# Side-chain substitutions in a minibinder for trehalose-6-phosphate hydrolase

The target was trehalose-6-phosphate hydrolase from Gammaproteobacteria, represented by a sequence that may be a single domain.

Target: MSPSVFYTYQKLIALRKQEAVLTWGDYQDLLPNSPVLWCYRREWKGQTLLVIANLSRETQPWQPGKMLGNWQLVMHNYEEASPQPCAMTLRPFEAVWWLQK

Starting binder, 74 residues: MSEEARRALRRLRRVLKRMAEYHALMYAFHLAEIVRKVFEGELDAEEVLREIERIVEEFRSDFTEEQLRDILRQ

Here is the predicted structure of the unmutated complex.
């Protein structure tokens, strides 16, 4: 029943309605067979968003392969996170976003 | 965790991934926080699923019929 979680999601849907021209792009699930990790990317306006989330209560290894170019750490729910998408372990429920232009 | 709770959590993960895919580019950490709170007993998975249905109905025109079917599938 936490209203803050649902409120944020409602705000993002509303913002998408106002900025629909900016959200066009390909979504690709990069780990479709993982029961615990959610990894995807999305491209729009010449930018690539990369997202990884550990949806379990256990630490999980992540091996993303070679990630070309420089990425900018954009969002993370633990106080510190890797500045680049690379092989790492993800803490329970850790989520990280990187952006590449 | 009961078998019923495990099924609700699996459905919740699927539904949240679809919501993020269709409508929220920058929402993965909220998905992880929602799932964490369900595991820790701070949120009930069925209540979250009902709230998602209310949100989808409020913004129904922002989804295609295929997306709605995909999100609302049991």
């Amino acid at each position: 029943m936490s209203p803050s979680v649902f409120y944020t999601y409602q705000k993002l849907i509303a913002l998408r309605k106002q900025e629909a021209v900016l959200t066009w792009g390909d979504y690709q699930d990069l780990l479709p067979n993982s029961p615990v990790l959610w990894c995807y990317r999305r491209e729009w306006k010449g930018q690539t968003l990369l997202v990884i989330a550990n949806l379990s209560r256990e630490t999980q290894p992540w091996q993303p392969g070679k990630m070309l170019g420089n990425w900018q750490l954009v969002m993370h729910n633990y106080e510190e996170a890797s500045p680049q998408p690379c092989a790492m372990t993800l803490r329970p429920f850790e989520a990280v976003w990187w952006l590449q232009k | 965790m009961s078998e019923e709770a495990r099924r609700a959590l699996r459905r919740l993960r699927r539904v949240l991934k679809r919501m993020a895919e269709y409508h929220a580019l920058m929402y993965a950490f909220h998905l992880a926080e929602i799932v964490r709170k369900v595991f820790e007993g701070e949120l009930d998975a069925e209540e979250v699923l009902r709230e998602i249905e209310r949100i989808v109905e409020e913004f129904r025109s922002d989804f295609t019929e295929e997306q709605l079917r995909d999100i609302l599938r049991q």

The target site combined strands bearing Tyr27, Trp38, Arg42, Met75, Phe93 and Trp97, loops bearing Ser34, Pro35 and Leu55, and a helical stretch including Tyr9 and Arg16. The binder had three helices, and each mutant was built from and compared with the best design so far, the incumbent. Binding was never measured; all structures and outcomes came from computational prediction.

## Mutant 1

In binder helix 2, p.Arg36Ile replaced an arginine resting on target Phe93, while p.Asp62Trp changed a helix 3 residue with no steady partner. The mutant underperformed the starting design in silico. It could not be placed reliably on the target, so contacts offered no explanation.

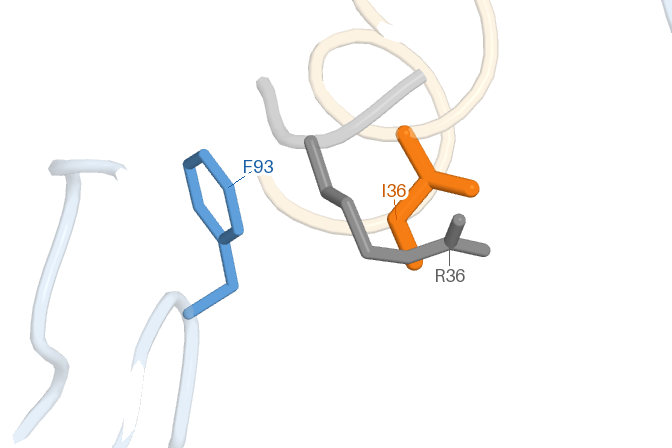
Substitution p.Arg36Ile near target Phe93, overlaid on the earlier pose, with the old side chain gray, the new orange and target residues blue. Here and below, any dashes link polar atoms that lie close in one sampled model; the text goes by what most predictions agree on, which may be fewer bonds.

## Mutant 2

The helix 1 substitutions p.Ala20Tyr and p.Glu21Leu altered residues touching target Trp38 and Tyr27, respectively. Together they were expected to reduce affinity. No dependable pose emerged; crowding by the tyrosine and loss of the charge were both possible causes.

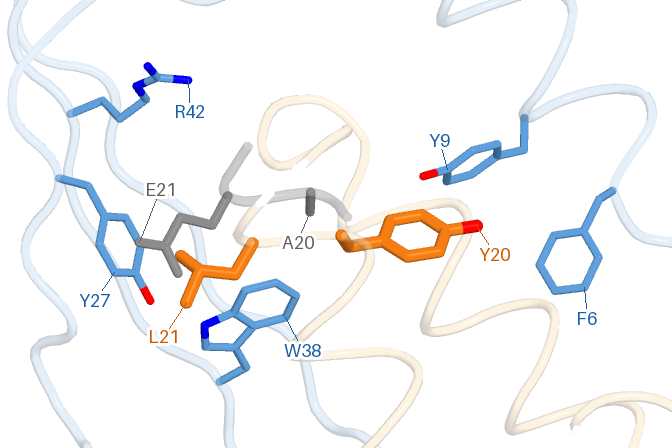
Substitutions p.Ala20Tyr and p.Glu21Leu near target Tyr27, Trp38 and Arg42.

## Mutant 3

Binder Lys17 lay against target Trp38, and binder Tyr27 had no steady contact. With p.Lys17Ile and p.Tyr27Trp, predicted affinity was essentially unchanged, and the starting design stayed. The isoleucine still met Trp38, the new tryptophan and binder Ile55 reached target Tyr9, and binder Asp62 formed a salt bridge with target Arg16. Extra contacts thus brought no evident advantage.

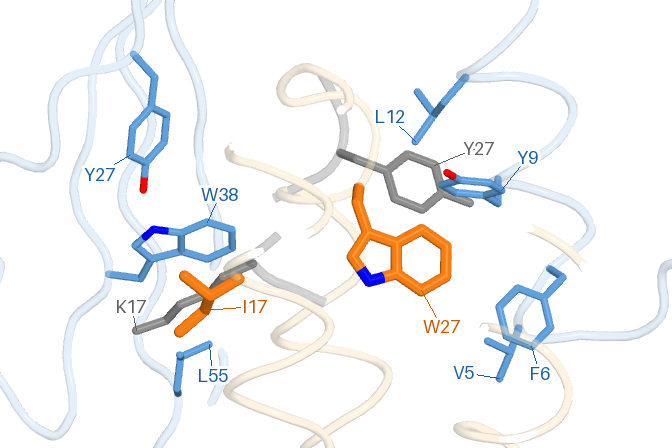
Substitutions p.Lys17Ile and p.Tyr27Trp near target Tyr9 and Trp38.

## Mutant 4

Here p.Glu21Met replaced the glutamate beside target Tyr27, and p.Glu51Met changed a helix 3 residue without a regular partner. The pair underperformed in silico. Its placement was uncertain, and neither lost carboxylate could be singled out.

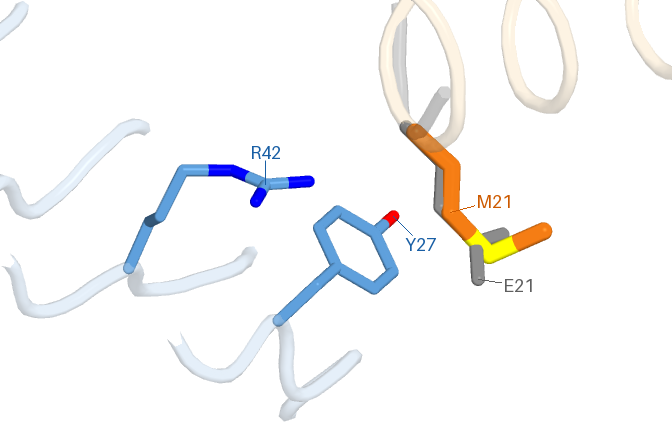
Substitution p.Glu21Met near target Tyr27 and Arg42, overlaid on the earlier pose.

## Mutant 5

Binder loop residue Met26 touched target Trp97, and binder Arg36 touched target Phe93. Combining p.Met26Arg with p.Arg36Val was expected to reduce affinity. Both substitutions changed the partners of aromatic rings, but without a reliable pose the cause remained open.

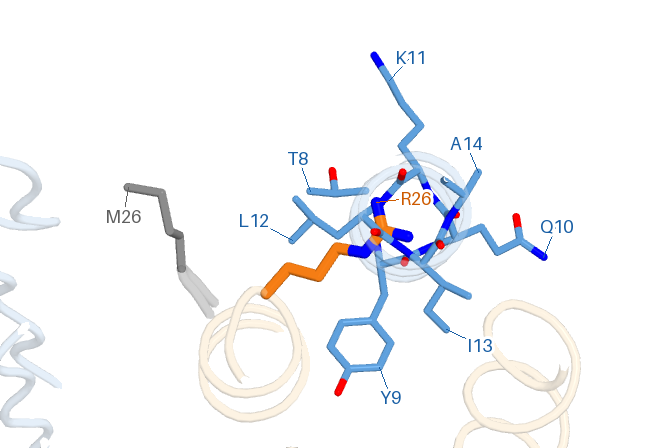
Substitution p.Met26Arg near target Tyr9 and Leu12, overlaid on the earlier pose.

## Mutant 6

The substitution p.His23Ser shortened a binder loop residue that grazed target Arg16. This mutant outperformed the start by a wide margin in silico and became the incumbent.

The serine only brushed target Arg42, but the binder repositioned. Its Arg13 switched hydrogen bonding from the backbone of target Leu55 to that of Ser34, and its Tyr27 settled against target Trp38. The smaller side chain may have helped by letting the flanking helices sit better.

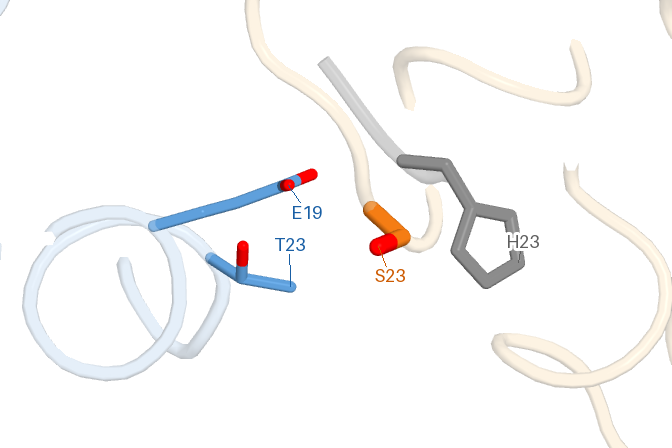
Substitution p.His23Ser near target Glu19 and Thr23, with the old binder overlaid on the new pose.

## Mutant 7

In helix 3, p.Phe59Lys replaced a ring with no lasting target contact. The result underperformed the Ser23 incumbent in silico. The lysine found no partner either, yet the pose moved: binder Arg13 returned to target Leu55, and binder Tyr27 left target Trp38 for Leu12 and Arg16. An aromatic residue here may have supported the binder's shape.

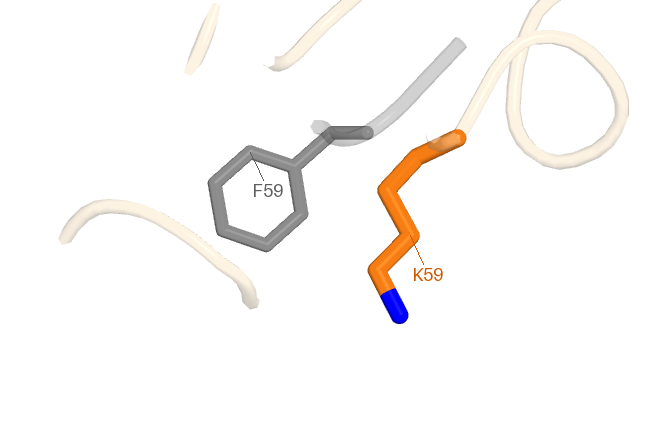
Substitution p.Phe59Lys, with the old binder overlaid on the new pose and no target residue near enough to draw.

## Mutant 8

Binder Ala20 touched target Trp38 and made a backbone hydrogen bond to target Arg42; binder Glu33 had no steady partner. Introducing p.Ala20Ile and p.Glu33Phe was expected to reduce affinity sharply. The isoleucine kept those interactions and added target Tyr27 and Tyr40, while the phenylalanine reached target Val5. These gains did not explain the decline.

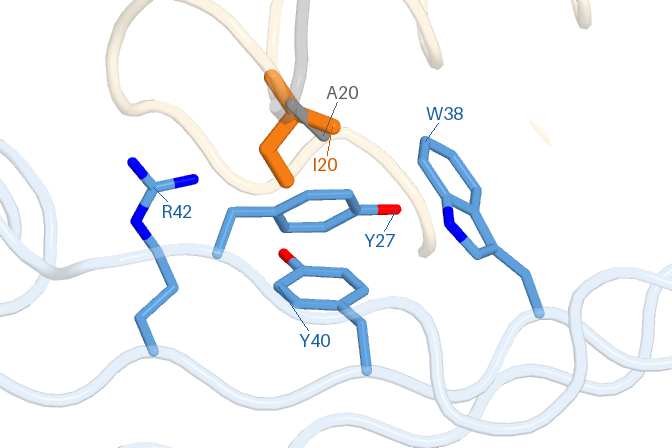
Substitution p.Ala20Ile among target Tyr27, Trp38, Tyr40 and Arg42.

## Mutant 9

With p.Leu31Phe, a ring replaced the helix 2 leucine lying against target Trp38 and Leu55. The mutant underperformed in silico. Both partners remained, suggesting that leucine's shape suited this hydrophobic patch better than a larger, flat ring.

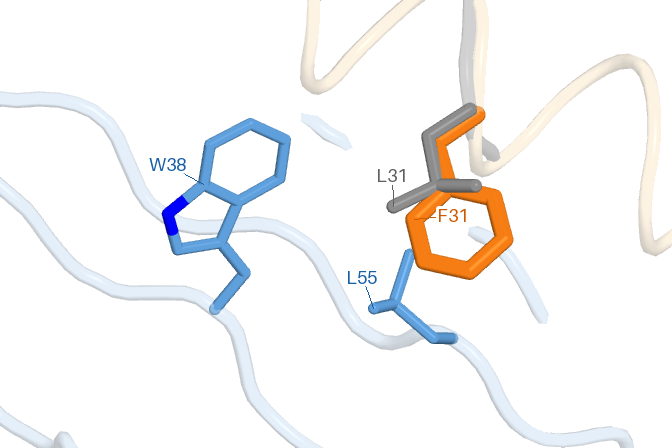
Substitution p.Leu31Phe beside target Trp38 and Leu55.

## Mutant 10

On its own, p.Glu21Ala trimmed the side chain touching target Tyr27. A large reduction in affinity was expected, and no trustworthy pose was found. Given the earlier leucine and methionine mutants, glutamate's charge may have mattered along with its reach.

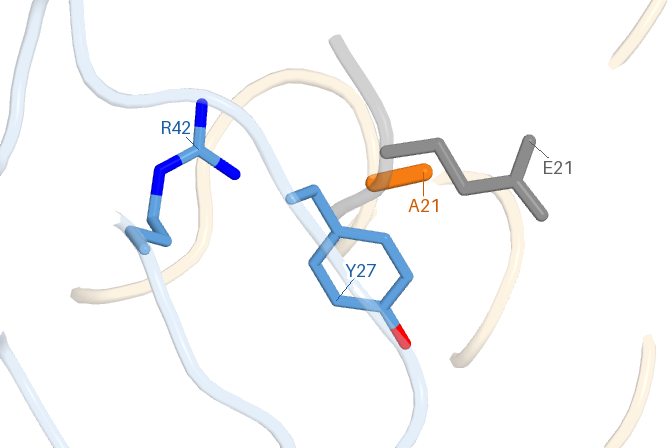
Substitution p.Glu21Ala near target Tyr27 and Arg42.

## Mutant 11

Before p.Arg13Met, binder Arg13 hydrogen-bonded to the backbone of target Ser34 and Pro35. The substitution was expected to reduce affinity. Methionine merely grazed target Leu55, probably because its side chain cannot donate hydrogen bonds to backbone carbonyls as arginine's can.

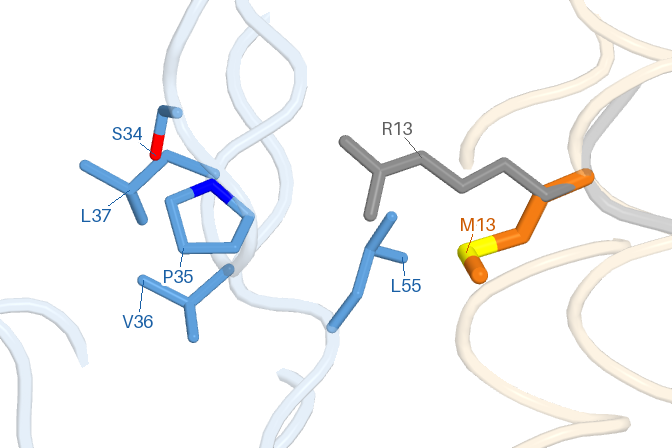
Substitution p.Arg13Met near target Ser34, Pro35 and Leu55.

## Mutant 12

Here p.Ala20Val enlarged the residue beside target Trp38 and Arg42, while p.Phe29Val removed a ring contacting target Met75, His76, Asn77, Ala95 and Trp97. The combination underperformed in silico. In a shifted pose, binder Val20 gained target Tyr40 but lost the Arg42 hydrogen bond, and binder Val29 lost target His76 and Trp97. Either loss could have contributed.

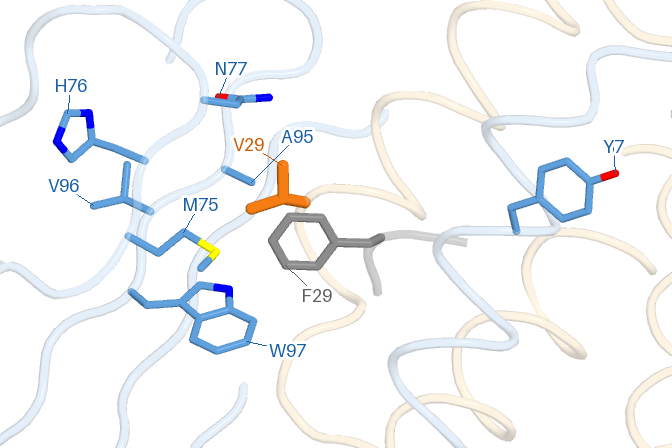
Substitution p.Phe29Val near target Met75, His76 and Trp97.

## Mutant 13

The substitution p.Glu21Arg reversed the charge beside target Tyr27, and p.Leu31Ala shortened the partner of target Trp38 and Leu55. This mutant underperformed severely in silico. The arginine retained Tyr27, but the alanine lost Leu55, and a change of pose moved binder Arg13 off target Ser34 and Pro35. Charge reversal and thinner packing were both plausible causes.

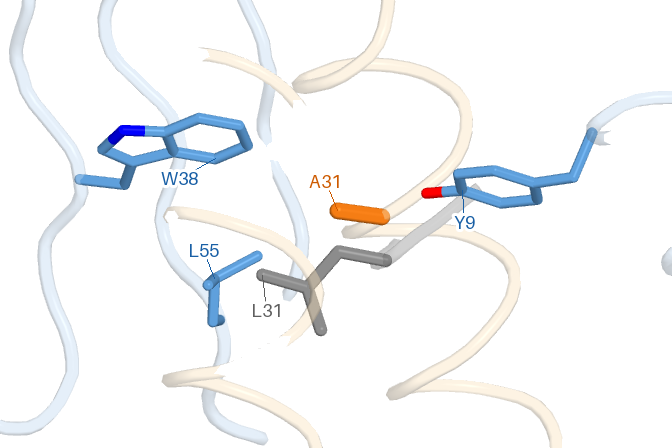
Substitution p.Leu31Ala near target Trp38 and Leu55, with the old binder overlaid on the new pose.

## Mutant 14

Neither residue changed by p.Glu33Asp and p.Phe59Tyr had a steady target contact. The pair was expected to enhance affinity and joined Ser23 in the new incumbent. The aspartate met target Val5, and the tyrosine lightly touched target Tyr9. Preserving charge and aromatic character while adjusting reach may have helped, although neither substitution was tested alone.

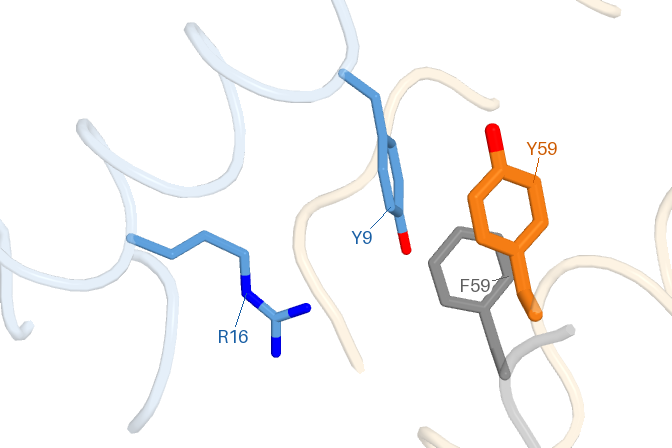
Substitution p.Phe59Tyr near target Tyr9 and Arg16.

## Mutant 15

In helix 2, p.Phe29Ile replaced the ring spanning target Met75 to Asn77 and Ala95 to Trp97. It underperformed the new incumbent in silico. Isoleucine retained only Asn77 and Trp97, suggesting that a compact, branched side chain could not cover this broad surface.

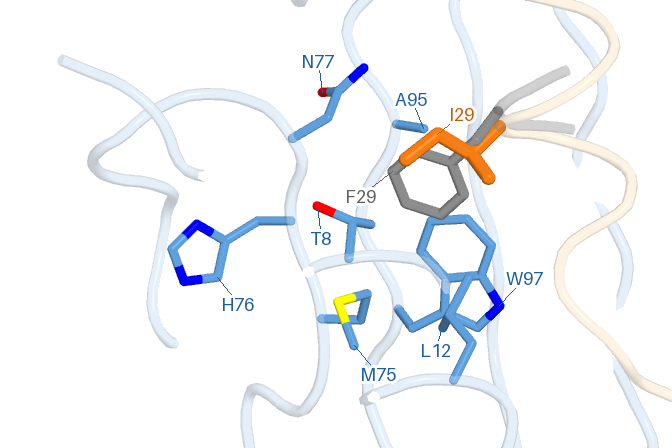
Substitution p.Phe29Ile near target Met75, Asn77 and Trp97.

## Mutant 16

Binder Ala24 nestled against target Leu22 and Arg42, while binder Tyr59 grazed target Tyr9. Together, p.Ala24Ile and p.Tyr59Gln were expected to reduce affinity greatly. The isoleucine held no steady contact, the glutamine brushed target Ile13, and the binder shifted, losing its hydrogen bond to target Ser34. Loop crowding or removal of the ring might have been responsible.

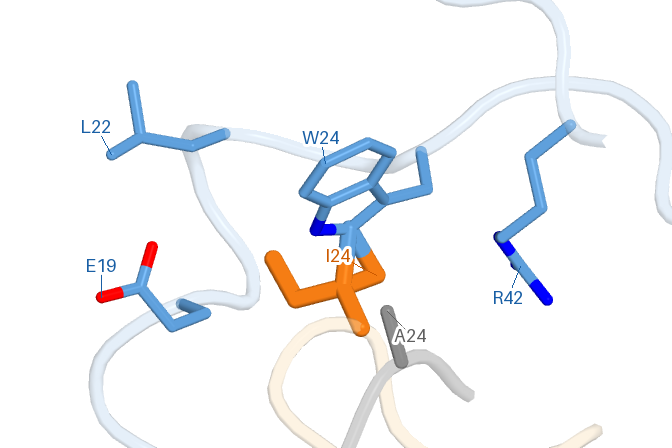
Substitution p.Ala24Ile near target Leu22 and Arg42, with the old binder overlaid on the new pose.

## Mutant 17

Here p.Glu21Asp shortened the residue that touched target Tyr27 and made a backbone hydrogen bond to target Arg42, while p.Arg36Glu reversed a charge beside target Pro3 and Phe93. In silico, the mutant underperformed markedly. Both aromatic contacts survived, but the Arg42 bond and Pro3 contact disappeared, perhaps reflecting altered length or charge.

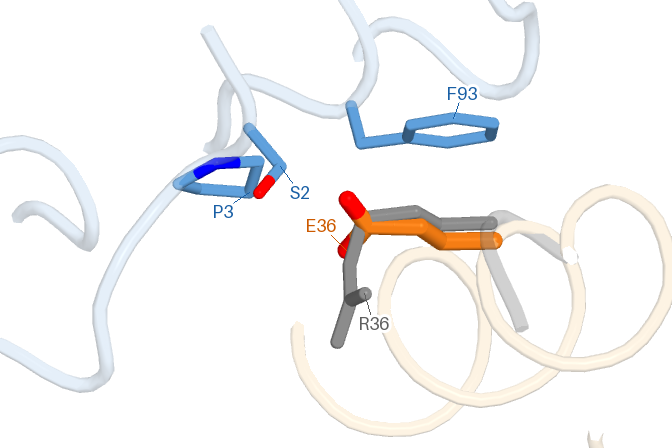
Substitution p.Arg36Glu near target Pro3 and Phe93.

## Mutant 18

The substitution p.Phe29Trp enlarged the ring on the target's Met75 and Trp97 surface, and p.Ala32Pro changed a neighbor of target Phe93. A steep reduction in affinity was expected. The tryptophan gained target Tyr7 and Leu12 but lost Ala95 and Val96, the proline added target Leu55, and binder Tyr27 left target Trp38. Excess bulk or proline's disruption of helix 2 could have accounted for the result.

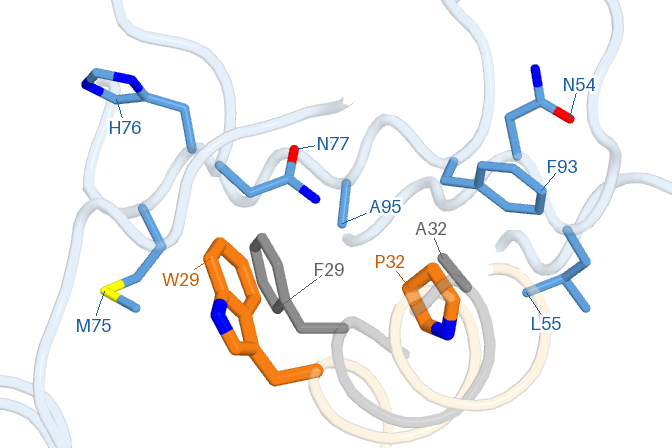
Substitutions p.Phe29Trp and p.Ala32Pro near target Leu55, Met75 and Phe93.

## Mutant 19

With p.Arg13Phe and p.Phe29Ser, the binder exchanged its hydrogen-bond donor to target Ser34 and Pro35 and its ring against target Met75 and Trp97. It underperformed heavily in silico. The new phenylalanine lay against target Trp38 and Leu55, while the serine only skimmed target Ala95 and Trp97. The added packing apparently could not offset the lost interactions.

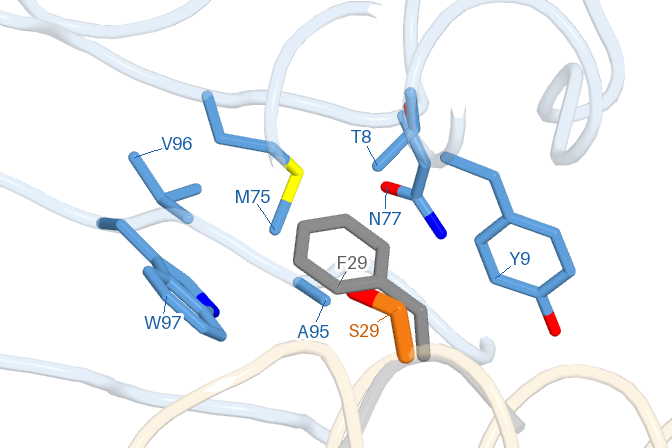
Substitution p.Phe29Ser near target Met75, Ala95 and Trp97.

## The resulting design

Mutant 14 was best overall. Carrying p.His23Ser, p.Glu33Asp and p.Phe59Tyr, it far outperformed the start in silico, with a confidently predicted interface.

Final binder: MSEEARRALRRLRRVLKRMAEYSALMYAFHLADIVRKVFEGELDAEEVLREIERIVEEYRSDFTEEQLRDILRQ

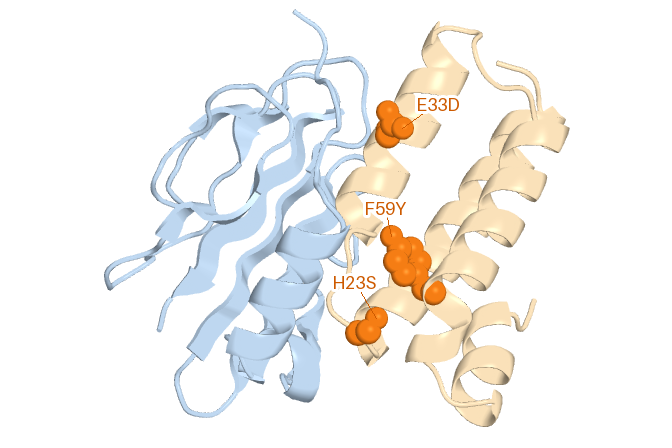
The final complex, with the target pale blue, the binder pale orange and side chains differing from the start as orange spheres.

## What the target asked of a binder

The predictions favored a closely fitted hydrophobic center: binder Phe29 across the target's Met75 and Trp97 surface, and binder Leu31 against target Trp38 and Leu55. Around it, they favored binder Arg13 donating hydrogen bonds to the target's Ser34 and Pro35 backbone, and binder Glu21 beside target Tyr27 and Arg42. A small serine at binder position 23 was preferred to histidine, and an aromatic residue at 59 to lysine, despite little direct contact.

Evidence for binder Ala20, Ala24, Met26, Ala32, Asp33 and Arg36 came only from paired substitutions and was less certain. Overall, the predictions argued against resizing binder residues 29 and 31, replacing Arg13 or Glu21, enlarging the interface alanines tested, or adding bulk merely to make more contacts.